# Nanobody design against an aldehyde-activating protein

A lysine on a loop of the target, the aldehyde-activating protein of Seohaeicola zhoushanensis, marks this site: it offers a binder both a positive charge and a hydrocarbon stem to lie against. The binder is a 113-residue nanobody. No experimental measurements are used, and all structures and binding effects are computational predictions.

Target sequence: MRFTLRDAPESFGACHCTICQRISGGVNLSFNVEAAQIEITGLDAVRSYRSSEWAERSFCGTCGANLWYRSVTPSDAPHGYSIAFGALDDKSGMVFAKEICVETKPAAYAFAGTHPRLTSEEAFA

Starting binder: QVQLQESGGGLVQAGGSLRLSCAASGNSISGSSMGWYRQAPGKEREFVAAIAGNGRTLYADSVKGRFTISRDNAKNTVYLQMNSLKPEDTAVYYCASFFYDYWGQGTQVTVSS

Numbering is sequential along each chain and follows no antibody scheme. At the start, the binder's CDR3 meets that lysine, K98, along with the target's strand residues S11, F31 and N32. CDR2 reaches the target's helical E122, while the framework rests on target residues that include A97 and T114 to P116. Every replacement is in the binder and is made on the best design so far.

Variant 1. S33N lengthens a CDR1 serine that only grazes the target's E122 and A123. Put simply, it is predicted to make the binder stick less tightly. No reliable bound arrangement emerges, and the serine's faint contacts do not explain why.

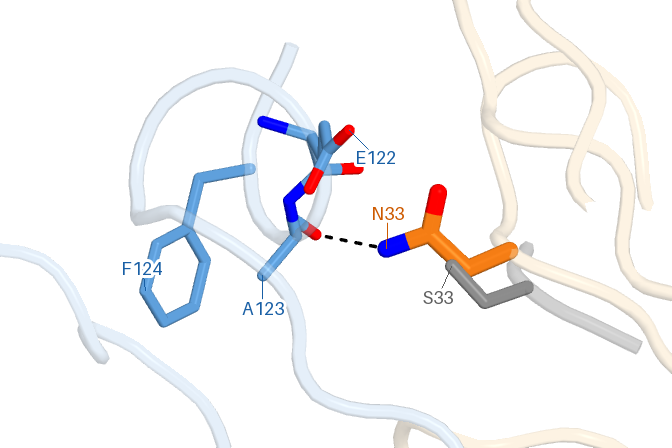
S33N near the target's E122, A123 and F124, with the old side chain gray, the new one orange and target residues blue. Here and below, any dashes link polar atoms that lie close in one sampled model; a bond that most other predictions lack is treated as absent in the text.

Variant 2. F98W enlarges a CDR3 ring that lies against the target's K98, P116 and L118, at a position whose backbone hydrogen-bonds to K98. It seems that this replacement is unfavorable to predicted binding. The complex cannot be placed with confidence, perhaps because tryptophan is too bulky for the space.

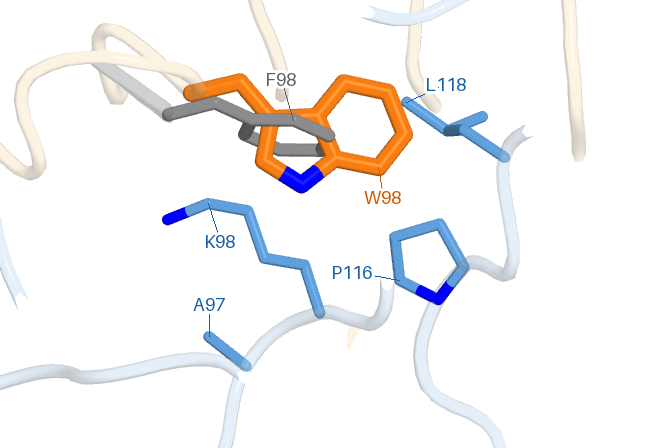
F98W with the target's A97, K98, P116 and L118.

Variant 3. The binder is altered by F98E, which puts an acid in place of the ring touching the target's K98, P116 and L118. Its predicted grip is thereby loosened, and its position becomes uncertain. Glutamate could in principle pair with the lysine, but the proline and leucine probably make this a poor place for a charge.

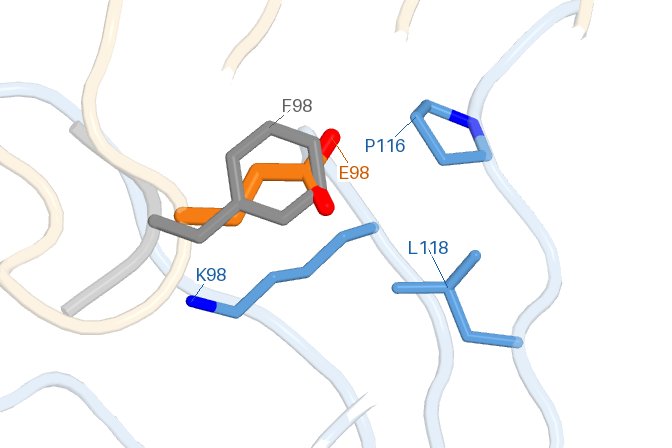
F98E with the target's K98, P116 and L118.

Variant 4. F98D brings a shorter acid to the same largely nonpolar patch. The binder bearing it is predicted to stick worse than the starting design, which remains the best so far. Again there is no trustworthy model of the complex, consistent with a cost for burying a carboxylate.

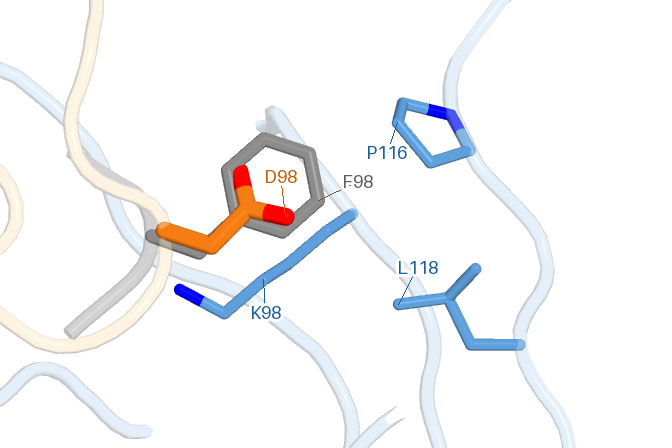
F98D with the target's K98, P116 and L118.

Variant 5. A52L/Y100N changes a CDR2 alanine that rests on the target's E122 and a CDR3 tyrosine that rests on its E34. This pair within the binding region favors predicted binding, and both replacements are carried forward. L52 lightly touches the target's L118 and E122, and N100 just brushes its N32. Nearby, the binder's F99 gains packing on K98 and A123 and its Y102 gains a hydrogen bond to E34, while its D101 stops packing on S11 and F31. The benefit may come from CDR3 resettling, but neither replacement can be credited alone.

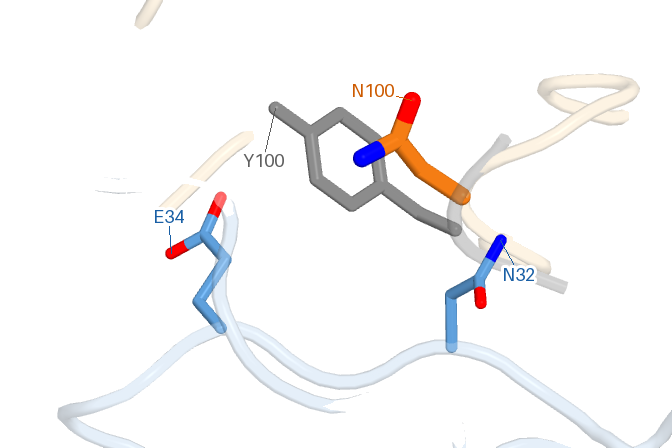
Y100N with the target's N32 and E34.

Variant 6. L52N/F99E makes two nonpolar positions polar. L52 skims the target's L118 and E122, while F99 lies on its K98 and A123 and hydrogen-bonds through the backbone to N32. With this pair, the binder is predicted to grip far worse. No dependable pose is found. Loss of hydrophobic contact is a plausible cause, though each replacement's share is unknown.

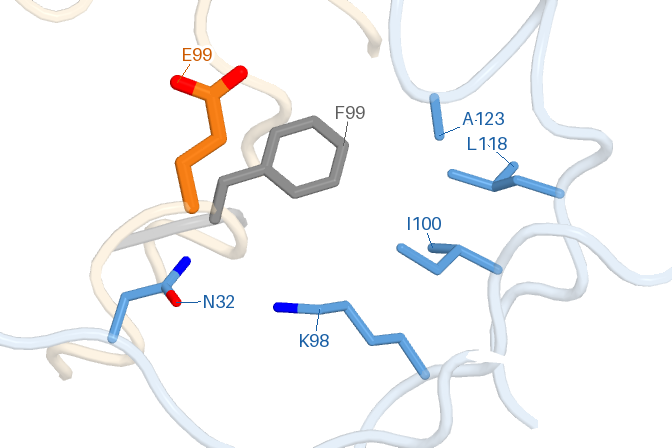
F99E with the target's N32, K98, I100, L118 and A123.

Variant 7. D101S removes a CDR3 acid that forms a salt bridge with the target's K98 and hydrogen-bonds to S11 and the backbone of N32. Put simply, the binder is expected to stick far less tightly. Its placement is uncertain, probably because a short, neutral serine cannot tie these partners together.

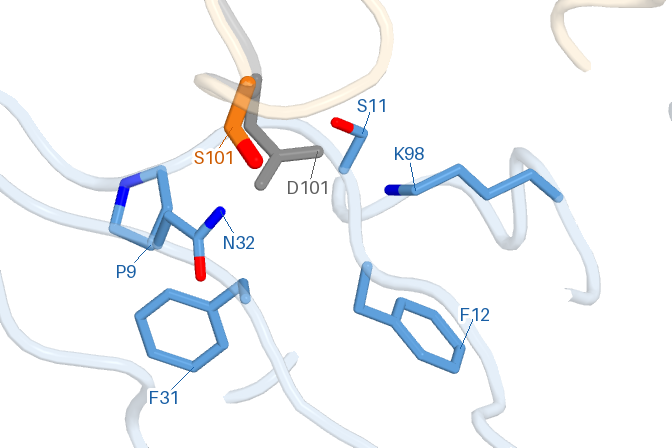
D101S among target residues including S11, F31, N32 and K98.

Variant 8. F98D is tried again, now alongside L52 and N100, with the phenylalanine still lying on the target's K98, P116 and L118. In the best design so far, it seems strongly unfavorable to computed binding. A convincing complex is again lacking, suggesting that the changes elsewhere do not make this patch hospitable to an acid.

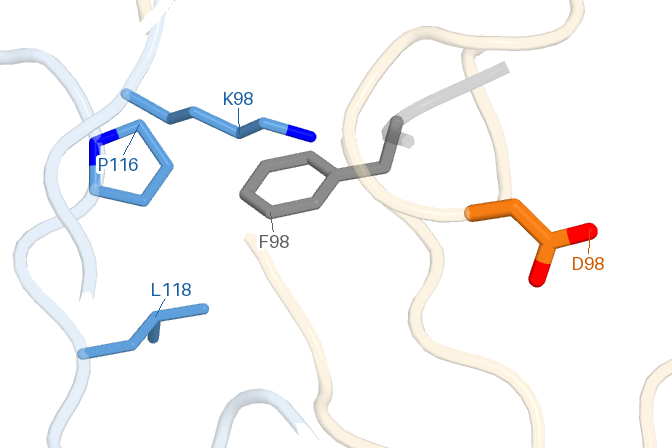
F98D, in the A52L/Y100N background, with the target's K98, P116 and L118.

Variant 9. The binder is altered by F98L, a smaller nonpolar side chain in place of the ring on the target's K98, P116 and L118. Its modelled grip is thereby tightened, and L98 is kept. The backbone hydrogen bond to K98 survives, but the ring's packing is not reproduced in this model, so the contacts do not explain the gain. Leucine may simply fit more easily while staying hydrophobic.

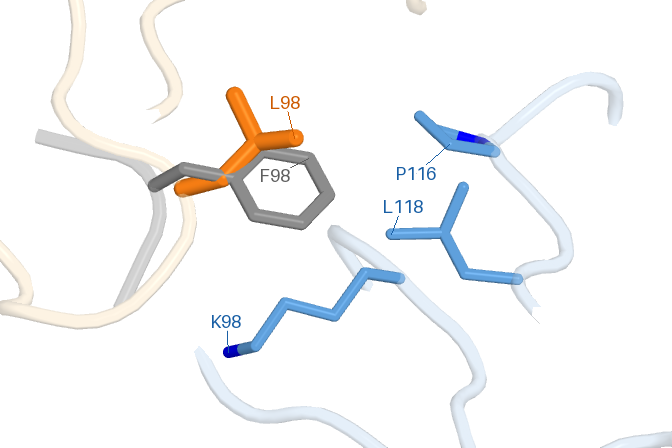
F98L with the target's K98, P116 and L118.

Variant 10. L52F puts a ring where the leucine now sits against the target's L118 and E122. The binder bearing it is predicted to stick worse than the best design so far. F52 keeps the contact with L118 but loses E122, so a flat, rigid ring may match this surface less well.

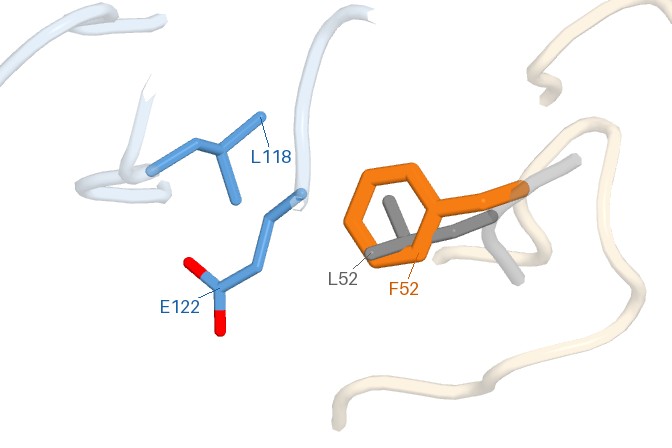
L52F with the target's L118 and E122.

Variant 11. D101Y replaces the aspartate, which in the current model hydrogen-bonds to the side chain and backbone of the target's S11. This change within CDR3 strongly disfavors predicted binding. The binder has no well-defined placement, and a large neutral ring is probably a poor substitute for a compact carboxylate.

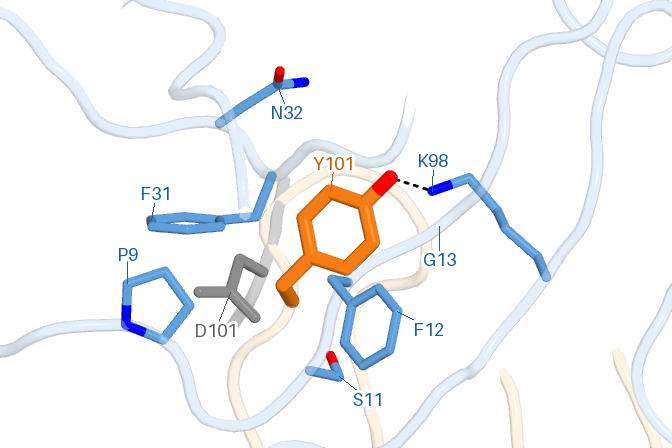
D101Y among target residues including S11, F31, N32 and K98.

Variant 12. F99Y adds a hydroxyl to the CDR3 ring that now touches the target's K98, L118 and A123. With it, the binder grips worse in the prediction. Y99 keeps the backbone bond to N32, stays against A123 and hydrogen-bonds to that residue's backbone, but it leaves K98 and L118. The new bond apparently does not repay the lost packing.

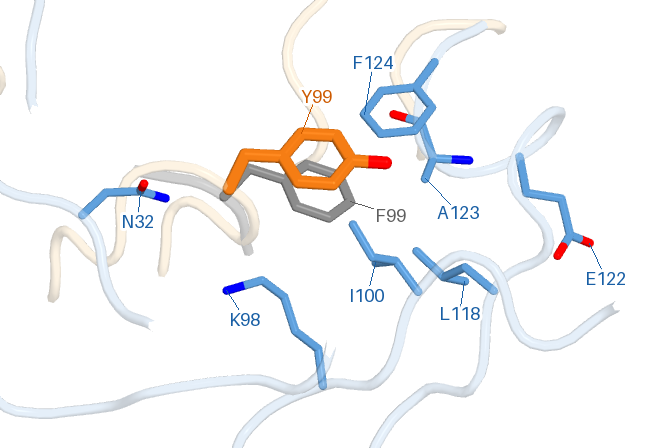
F99Y among target residues including K98, L118 and A123.

Variant 13. D101K reverses the charge of the residue hydrogen-bonded to the target's S11. Put simply, it is predicted to make the binder stick far less tightly. No credible bound arrangement results. Lysine cannot accept hydrogen bonds as aspartate does, and it may be repelled by the target's K98.

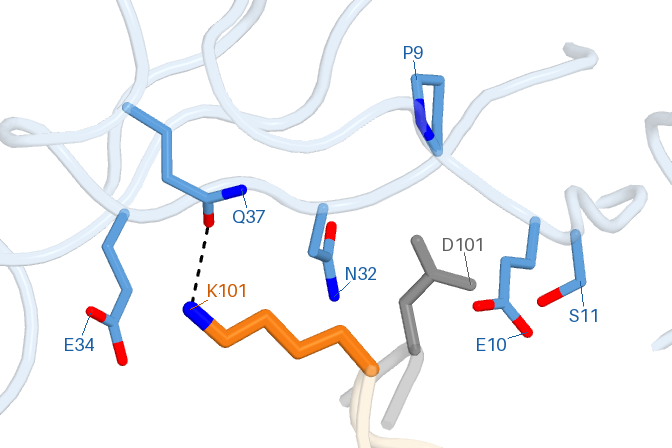
D101K among target residues including E10, S11, N32 and E34.

Variant 14. F99M exchanges the ring on the target's K98, L118 and A123 for a flexible nonpolar chain. It seems that this is favorable to predicted binding, and M99 joins the best design so far. It retains the backbone bond to N32 and the packing on K98 and A123, and reaches the target's I100 in place of L118. The binder's D101 also regains contact with F31. Methionine probably follows the shape of this surface more closely.

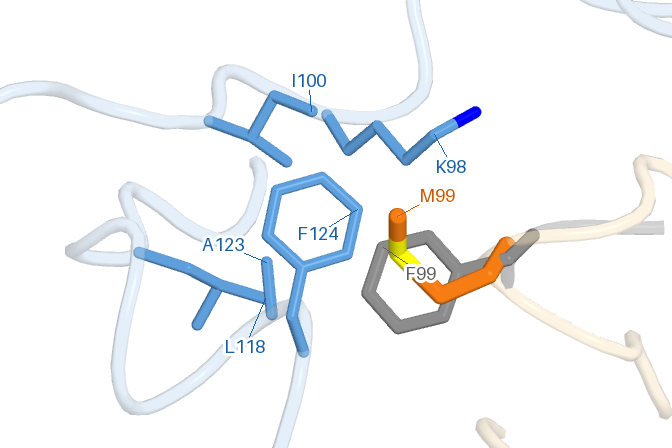
F99M among target residues including K98, I100, L118 and A123.

Variant 15. The binder is altered by M99N, a short amide in place of the chain lying on the target's K98, I100 and A123. Its predicted grip is thereby greatly loosened. N99 keeps the backbone bond to N32 and adds a hydrogen bond to the backbone of A123, but the packing is gone. The binder's L58 gains contact with P116, while its D101 loses the S11 bond and the F31 contact. As with tyrosine, a polar bond seems a poor trade for nonpolar contact.

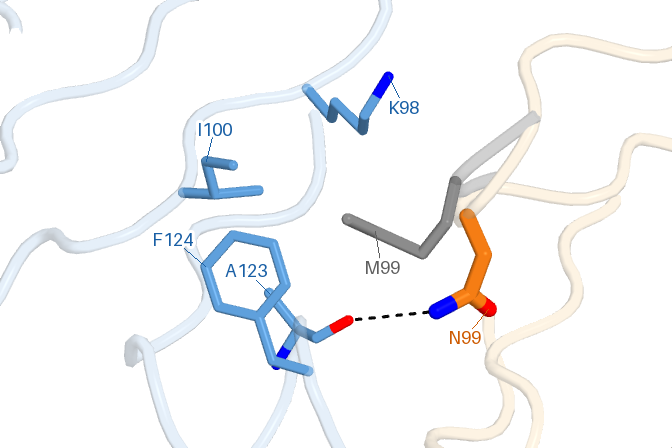
M99N with the target's K98, I100, A123 and F124.

Variant 16. L52R introduces a positive charge where the leucine touches the target's L118 and E122. The binder bearing it is expected to stick far worse than the best design so far, and its pose is unresolved. Although E122 is acidic, arginine may be too long and polar to sit beside L118.

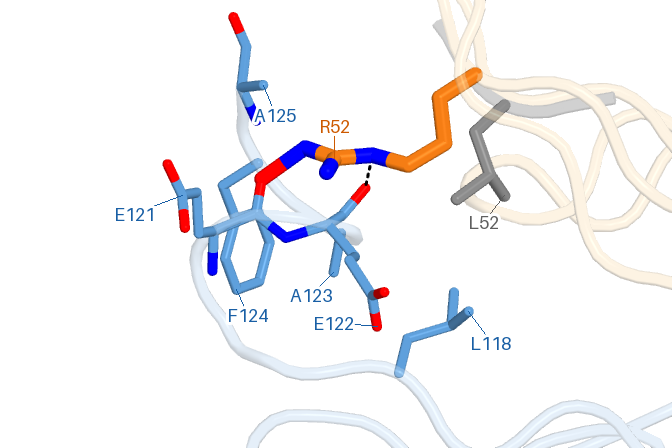
L52R among target residues including L118, E121 and E122.

Variant 17. M99S/Y102N shortens two CDR3 residues: the methionine on the target's K98, I100 and A123, and a tyrosine that lies against and hydrogen-bonds to its E34. This pair strongly disfavors modelled binding. S99 retains only the backbone bond to N32, N102 makes no lasting contact, and the binder's D101 loses its bond to S11. Either replacement, or both, could be responsible.

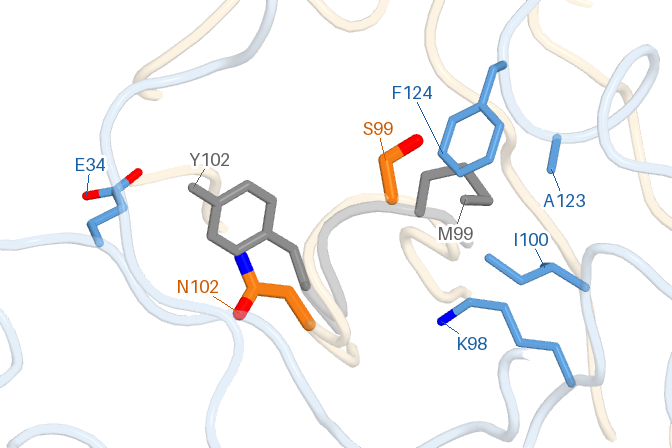
M99S/Y102N among target residues including E34, K98, I100 and A123.

Variant 18. D101S/Y102V replaces the tyrosine on the target's E34 together with the aspartate, which now bonds to S11 and N32, rests on F31 and pairs with K98. With these replacements, the binder is predicted to grip far worse. S101 only grazes the target's P9, S11 and K98, and V102 finds no stable partner. D101S was very costly alone in an earlier background, so the valine's own effect is unclear.

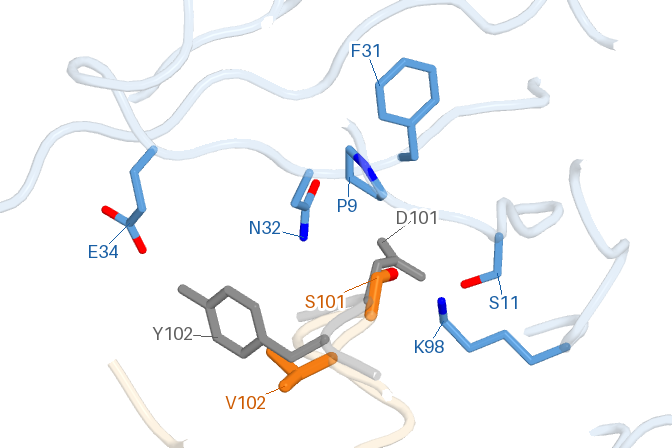
D101S/Y102V among target residues including S11, N32, E34 and K98.

The best design overall is variant 14, carrying A52L/F98L/F99M/Y100N. It is predicted to bind far better than the starting binder, and its interface is modelled with confidence.

Final binder: QVQLQESGGGLVQAGGSLRLSCAASGNSISGSSMGWYRQAPGKEREFVAAILGNGRTLYADSVKGRFTISRDNAKNTVYLQMNSLKPEDTAVYYCASLMNDYWGQGTQVTVSS

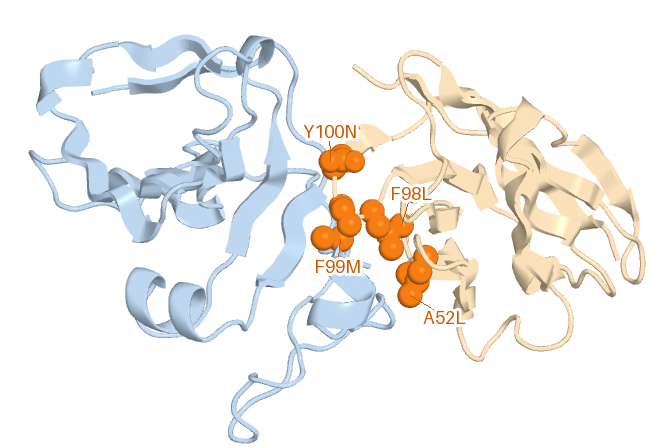
The whole final complex, with the target pale blue, the binder pale orange and side chains that differ from the start shown as orange spheres.

Against this target, the predictions favor a CDR3 with an acidic anchor beside moderately sized nonpolar side chains. The anchor is the binder's D101, which links the target's S11, N32 and K98; serine, tyrosine and lysine all fare much worse there. Position 98 favors leucine, which touches the target's P116 in the final model, over aromatic rings or acids. Position 99 favors methionine, lying across the target's K98, I100 and A123. Both positions also hydrogen-bond to the target through their backbones.

In CDR2, the predictions prefer leucine at position 52 to phenylalanine or arginine, although it was only introduced together with N100. The binder's Y102 on the target's E34 looks worth keeping, but was never changed alone. The R56 salt bridge to the target's E122 and the framework contacts of Y37, F47 and W103 are present in both the starting and final designs and remain untested. The changes to avoid are removing the acid at 101, adding bulk at 52 or 98, lengthening S33 to asparagine, and trading nonpolar contact at 98 or 99 for a charge or an extra hydrogen bond.